# Substitutions in a minibinder against a Microvirga DUF930 protein

The target was a DUF930 domain-containing protein from Microvirga.

Target sequence: MEKSLDRLEPVTRMMEICGIKAGEELRRERAYKAVNRVVVDAIEAPEIDNNVVAGTGGAFRHKGHWYQLQFECTLTEDQRSAVSVDFVVGDEIPEAQWEDYGLWK

Starting minibinder sequence: NRPGEDPSIPEGRLRRGRRQLPELAPAFRQSLGVALDVVRANPPGDPDALDFLARIIAMHARRPRHIIKAALAP

Backbone model:
């Protein structure tokens, strides 16, 4: 799986890596231990500047509900590994909006 | 490529989206190929491989909406 990420085009690769890392960081907090999905571009595309991916329009799935995620993901200089993710948890995303954001149950 | 640089006329100038492919852009084709290779390299129905494929498809399905939204921003 991780070696397959190396074959993705750079934008897709960085976004996937950052989503995985954000999920790991979220699960370190007791309140978000059951997070099983992060979508870094659900509401709005993140900005990408060299090895930093940052956005306010991400989402994560916890216990069957989706929540808005603000994040800043720093990758290694070669953009193939995540170094850190800082995040701020936002409001729950109403189910009526899930389809528009490409989110699922 | 110069034609996709005009943010002020998204519908009449969606050249980035419309000029790519009817259903696939080069980036999506590459990413889909990677995800399909993962599925083929694993046992049938492997949940992690199918999940990766689903994530790749969903990500690229969102890109046209993001392009339109960015073009309509003030």
């Amino acid at each position: 799986m991780e070696k397959s990420l190396d074959r993705l085009e750079p934008v897709t690769r960085m976004m996937e890596i950052c989503g995985i890392k954000a999920g790991e960081e979220l699960r370190r907090e007791r309140a978000y231990k059951a997070v099983n999905r992060v979508v870094v571009d659900a509401i709005e595309a993140p900005e990408i500047d060299n090895n930093v991916v940052a956005g306010t329009g991400g989402a994560f799935r916890h216990k069957g509900h989706w929540y808005q995620l603000q994040f800043e993901c720093t990758l290694t200089e070669d953009q193939r590994s995540a170094v850190s993710v800082d995040f701020v948890v936002g409001d729950e995303i109403p189910e009526a909006q899930w389809e528009d954001y490409g989110l699922w149950k | 490529n110069r034609p996709g640089e005009d943010p002020s006329i998204p519908e009449g100038r969606l050249r980035r989206g419309r000029r790519q492919l009817p259903e696939l852009a080069p980036a999506f084709r590459q990413s889909l190929g990677v995800a399909l290779d993962v599925v083929r390299a694993n046992p049938p129905g492997d949940p992690d491989a199918l999940d990766f494929l689903a994530r790749i498809i969903a990500m690229h399905a969102r890109r046209p909406r993001h392009i339109i939204k960015a073009a309509l921003a003030p």

All structures and binding effects described here were computed and would need confirmation by experiment.

## Variant 1: D37F

When D37F was examined, the prediction was much weaker binding than for the starting design. Asp37, in the binder's first helix, had formed a salt bridge with target Arg7. With phenylalanine there, the complex could not be modelled reliably, so a poor fit between the ring and this polar site was only a possible explanation. The starting design remained the current lead.

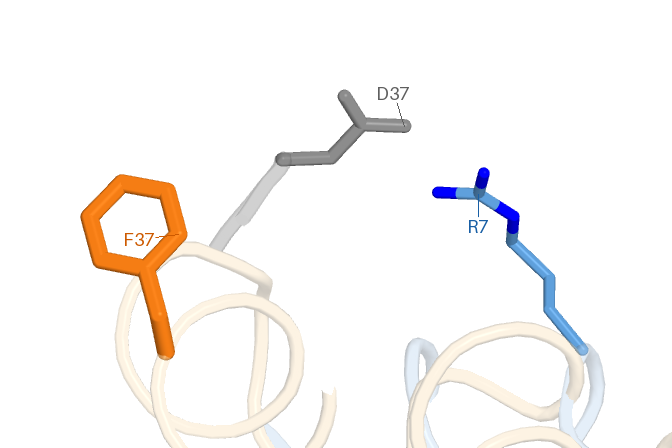
D37F near target Arg7, with the variant overlaid on the earlier pose, the old side chain in gray, the new in orange and the target residue in blue. Each close-up shows one of several predicted models, with close polar atoms joined by dashes; a bond that most other predictions lack is treated as absent in the text.

## Variant 2: F52I

Had F52I been adopted, the target was expected to be held far more weakly. Phe52, in the binder's second helix, had rested against target Met1, Leu5 and Leu8. The variant gave no dependable binding arrangement, which suggested that a smaller, branched side chain could not replace the ring on this hydrophobic patch.

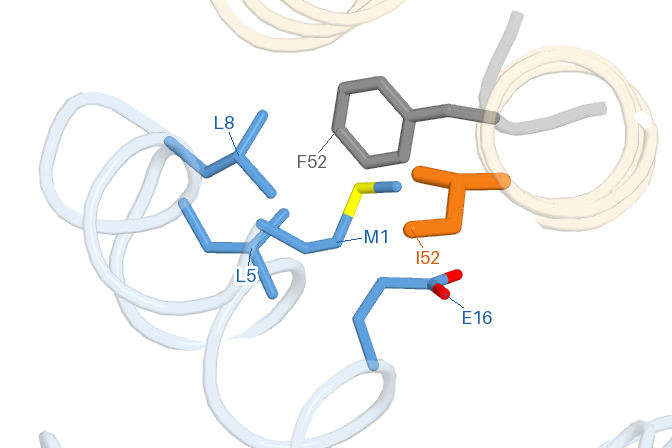
F52I with target Met1, Leu5, Leu8 and Glu16.

## Variant 3: S31D

The predicted change in binding for S31D was a large increase. Ser31, in the binder's first helix, had only grazed target Leu8, Glu9 and Thr12. Aspartate packed against Leu8 and Thr12 and formed hydrogen bonds to Thr12 and the Glu9 backbone. A carboxylate is a good hydrogen-bond acceptor, and these gains apparently outweighed both the nearby negative charge of Glu9 and the loss of binder His60's hydrogen bond to Thr12. This variant became the current lead.

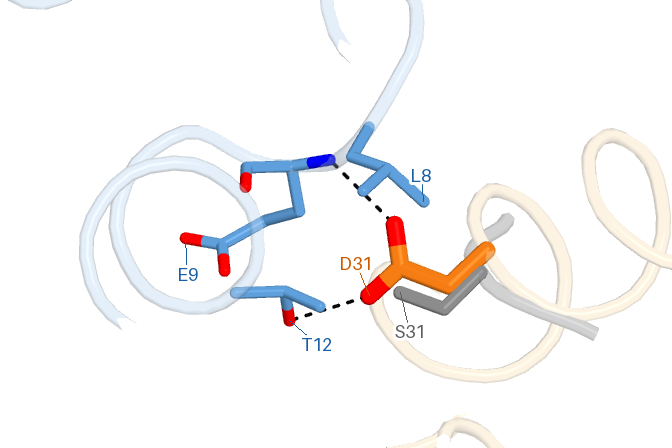
S31D with target Leu8, Glu9 and Thr12.

## Variant 4: R62S

R62S was predicted to disfavor complex formation relative to the new lead. Arg62, in the binder's second helix, had packed against target Asp41 and formed a salt bridge with it, whereas serine offered only a hydrogen bond. Contacts elsewhere were both gained and lost, but the missing charge pair was a plausible cause.

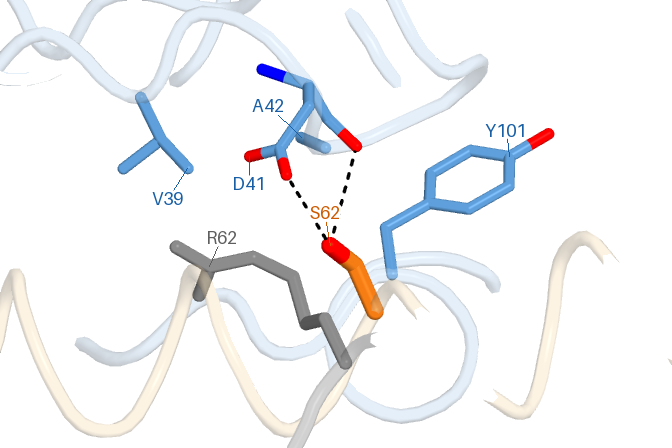
R62S with target Val39, Asp41, Ala42 and Tyr101.

## Variant 5: D37S

On examination, D37S made little difference to predicted binding, and it was not kept. A hydrogen bond replaced the salt bridge to target Arg7. Taken with D37F, this suggested that binder position 37 suited a small polar residue but did not require a charge.

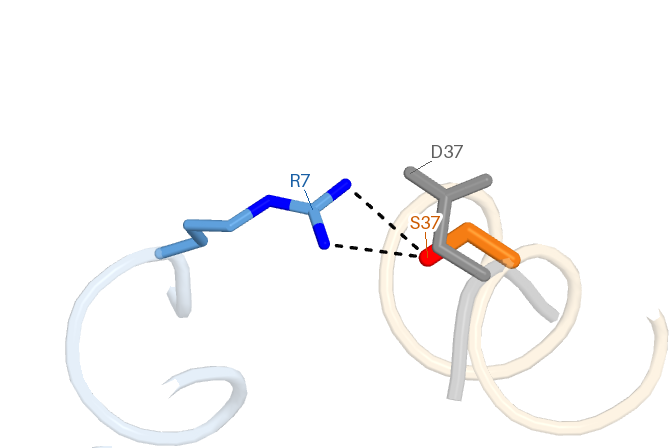
D37S with target Arg7.

## Variant 6: H66R

With H66R in place, the binder was expected to hold the target more weakly. His66, in the binder's second helix, had hydrogen-bonded to the backbone of target Asp41 and nestled against Asp41, Glu44 and Ala45. Arginine merely brushed Ala45. Despite the acidic surroundings, the fit of the compact ring seemed to matter more than positive charge.

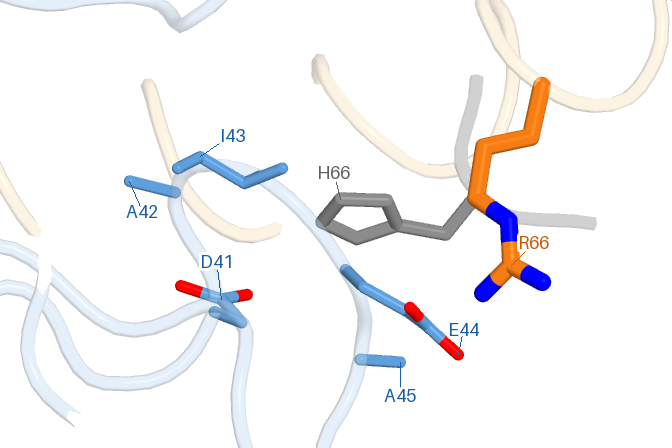
H66R with target Asp41 through Ala45.

## Variant 7: D51N

For D51N, the computed change in binding was negligible, and the current lead stood. Asp51, in the binder's second helix, had formed a salt bridge with target Arg37, which the similarly sized but neutral asparagine scarcely contacted. That bridge apparently contributed little.

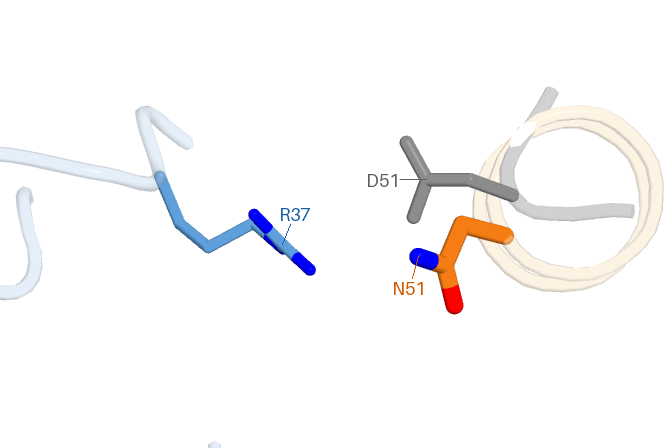
D51N with target Arg37.

## Variant 8: R63N

R63N strongly disfavored complex formation in the predictions. Arg63, in the binder's second helix, had made a salt bridge to target Glu9 and a hydrogen bond to Thr12. The shorter asparagine bonded to target Asp41 instead, while binder His66 lost its contacts with that residue and binder Ile56 lost target Leu8. Arginine's reach probably helped to seat this helix.

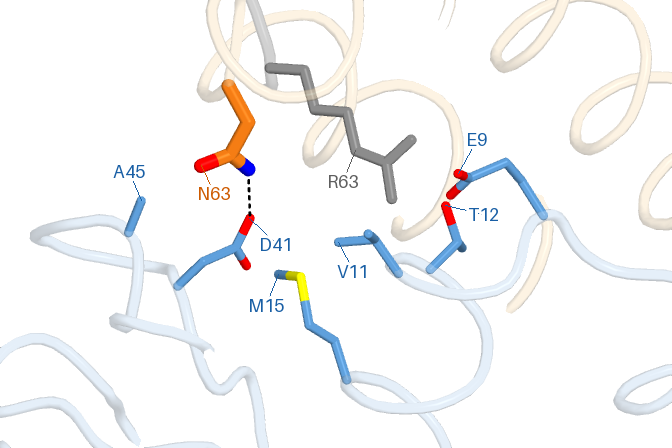
R63N with target Glu9, Thr12, Asp41 and nearby residues.

## Variant 9: D51Q

The prediction for D51Q was reduced binding. Glutamine gave up the salt bridge to target Arg37 and lay against target Trp104. The binder shifted, and its Phe52, Ile56 and Met59 lost contact with target Leu5, Leu8 and Glu16, respectively. Because the neutral D51N had been tolerated, extra length was a likelier cause than lost charge.

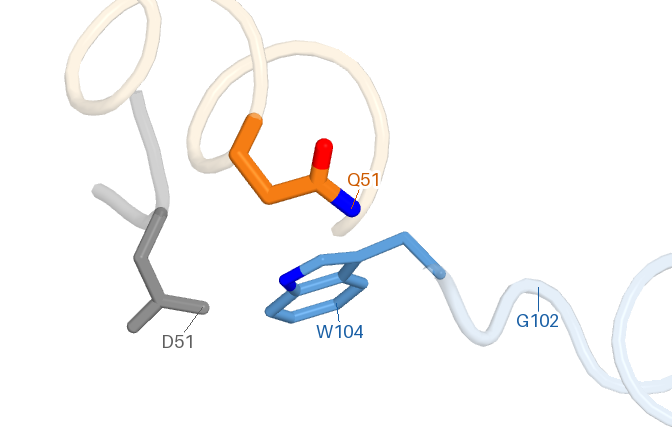
D51Q with target Gly102 and Trp104, the earlier binder overlaid on the new pose.

## Variant 10: Q30H

A binder carrying Q30H was expected to hold the target about as tightly as the current lead, and the substitution was not retained. In the binder's first helix, histidine preserved Gln30's hydrogen bond to the backbone of target Arg7 but not its packing against target Glu9. Binder Asp31 gained packing there, perhaps compensating.

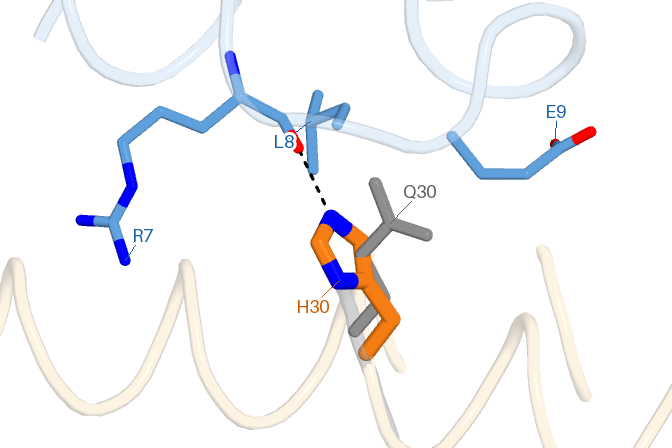
Q30H with target Arg7, Leu8 and Glu9.

## Variant 11: R62M

The modelled effect of R62M was a decrease in binding. Methionine leaned on target Tyr101 and abandoned the packing and salt bridge with target Asp41. Both a small polar and a long nonpolar replacement had now fallen short, strengthening the case for a positive charge at binder position 62.

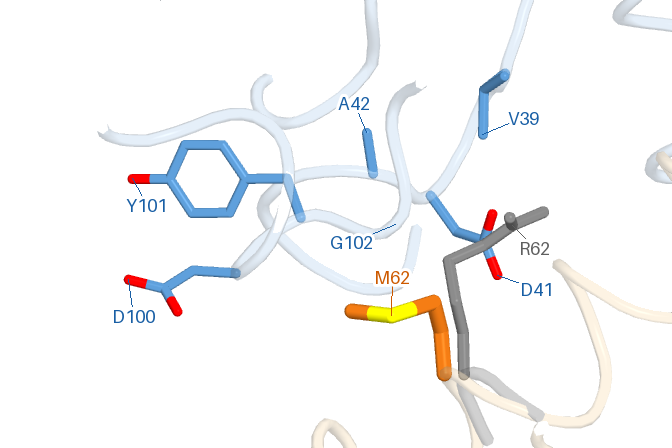
R62M with target Asp41, Tyr101 and nearby residues.

## Variant 12: K69R

K69R was predicted to favor complex formation, and it joined S31D in the current lead. At this position, late in the binder's second helix, lysine and arginine each hydrogen-bonded to the backbone of target Ile43. The contacts therefore did not explain the gain.

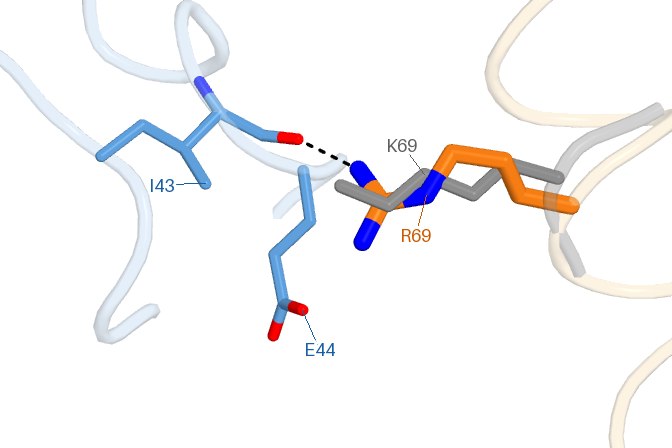
K69R with target Ile43 and Glu44.

## Variant 13: I9T

When I9T was examined, the prediction was enhanced binding, and it too entered the current lead. Neither side chain at this binder loop position made a lasting target contact. Elsewhere, binder Arg16 gained a salt bridge to target Glu47, while binder Arg69 lost its bond to target Ile43. The benefit was presumably indirect, by a route that remained unclear.

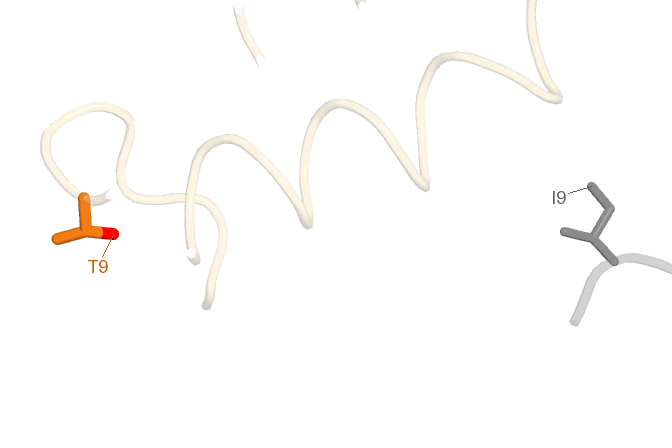
I9T with the earlier binder overlaid on the new pose and no target residue near enough to draw.

## Variant 14: M59V

Had M59V been adopted, predicted affinity would have stayed about the same. Met59, in the binder's second helix, had packed against target Thr12, Met15 and Glu16, while valine only skimmed target Met15, Glu16 and Asp41. That packing seemed dispensable, although the current lead kept methionine.

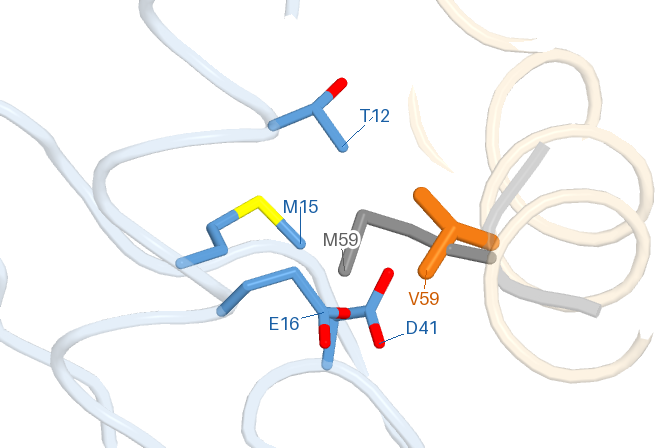
M59V with target Thr12, Met15, Glu16 and Asp41.

## Variant 15: R63L

For R63L, the computed change was a steep fall in binding. In the current lead, binder Arg63 no longer paired with target Glu9 but still hydrogen-bonded to target Thr12. Leucine made no persistent contact, and although binder Arg65 gained a salt bridge to target Asp41, binder Arg16 lost its bridge to target Glu47. As with R63N, binder Ile56 lost target Leu8, again suggesting that arginine supported the surrounding interface.

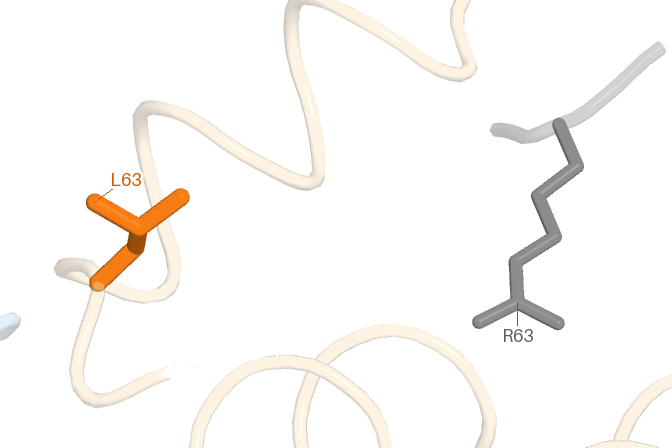
R63L with the earlier binder overlaid on the new pose and no target residue within drawing range.

## Variant 16: V34Q

V34Q was expected to make complex formation much less favorable. Val34, in the binder's first helix, had sat against target Ser4, Arg7 and Leu8. Glutamine still touched the latter two and hydrogen-bonded to the Ser4 backbone, so the contacts did not account for the drop. Burying a larger, polar group beside Leu8 may have been costly.

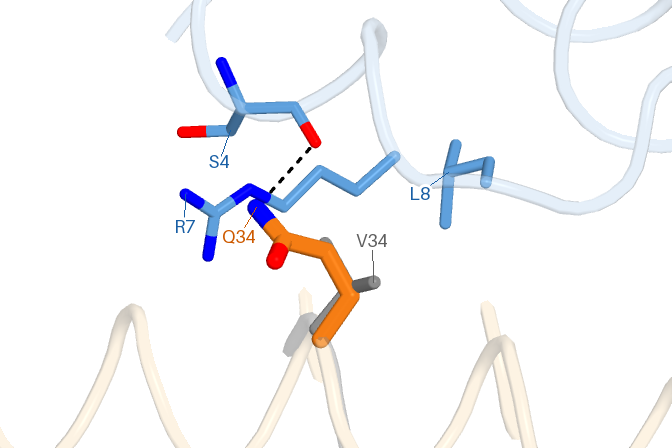
V34Q with target Ser4, Arg7 and Leu8.

## Variant 17: I56Y

The prediction for I56Y was greatly reduced binding. Ile56, in the binder's second helix, had packed against target Leu8, and tyrosine left the binder without a reliable placement. Its bulky ring may have been too large for the space.

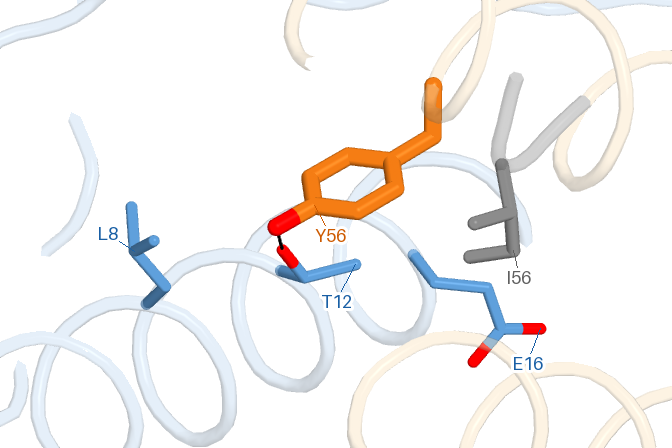
I56Y with target Leu8, Thr12 and Glu16.

## Variant 18: R55Y

With R55Y, the target was expected to be held about equally tightly, and the current lead was unchanged. Arg55, in the binder's second helix, had formed a salt bridge with target Glu16 while lying against the like-charged target Arg37. Tyrosine hydrogen-bonded to Glu16 and packed against it and target Arg37, Val39 and Trp104. Packing lost elsewhere, including at target Leu5 and Leu8, may have offset these gains.

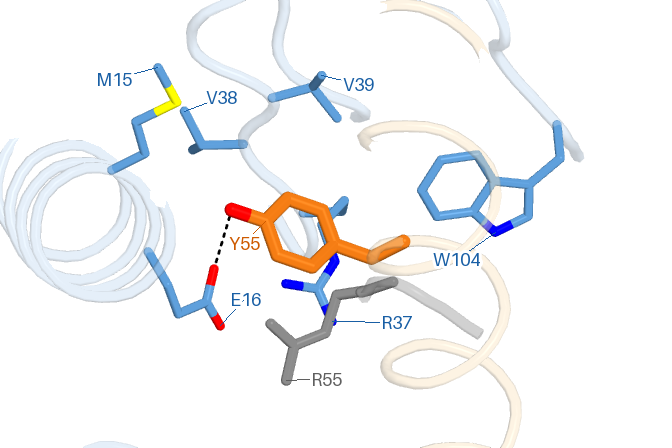
R55Y with target Glu16, Arg37, Val39, Trp104 and nearby residues.

## Variant 19: D31M

The predicted change for D31M was a large decrease in binding, and no trustworthy model of the complex emerged. A methionine side chain was ill suited to reproduce binder Asp31's hydrogen bonds to target Thr12 and the Glu9 backbone. Since serine had also fared far worse than aspartate, the site appeared to favor a hydrogen-bond acceptor with sufficient reach.

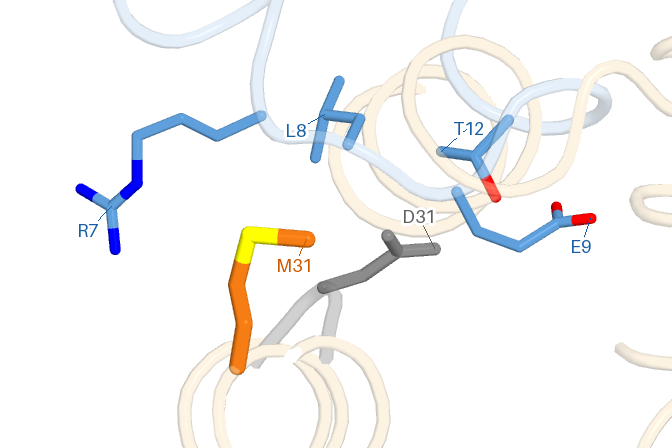
D31M with target Arg7, Leu8, Glu9 and Thr12, the variant overlaid on the earlier pose.

## The final design and the target's preferences

The best design carried S31D, K69R and I9T. It was predicted to bind far better than the starting design, and its interface was modelled with confidence.

Final sequence: NRPGEDPSTPEGRLRRGRRQLPELAPAFRQDLGVALDVVRANPPGDPDALDFLARIIAMHARRPRHIIRAALAP

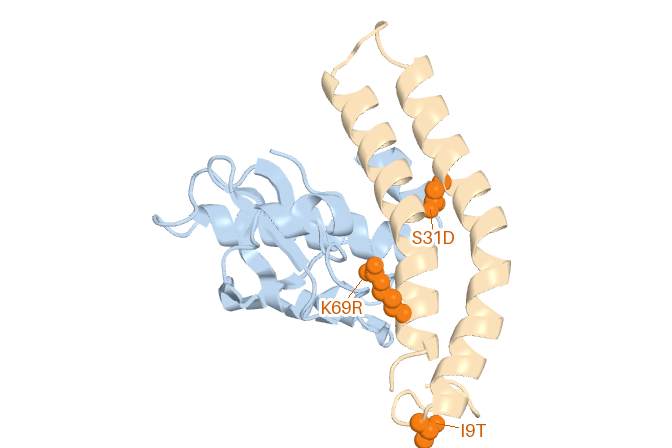
The final complex, with the target in pale blue, the binder in pale orange and the substituted side chains as orange spheres.

The predictions favored a binder that covered the patch around target Leu8 with closely fitted hydrophobic side chains: a small Val34, an aromatic Phe52 and an aliphatic Ile56. Beside it, they favored binder Asp31 and Arg63 as hydrogen-bond partners for target Thr12. At target Asp41, they preferred the positive charge of binder Arg62 and the compact ring of His66. Binder Arg69 and Thr9 helped for reasons that were unclear.

Binder positions 30, 37, 51, 55 and 59 each tolerated one alternative without predicted gain. The changes to avoid, on this computed evidence, were large rings at 37 or 56, glutamine at 34 or 51, and loss of the favored side chain at 31, 52, 62, 63 or 66.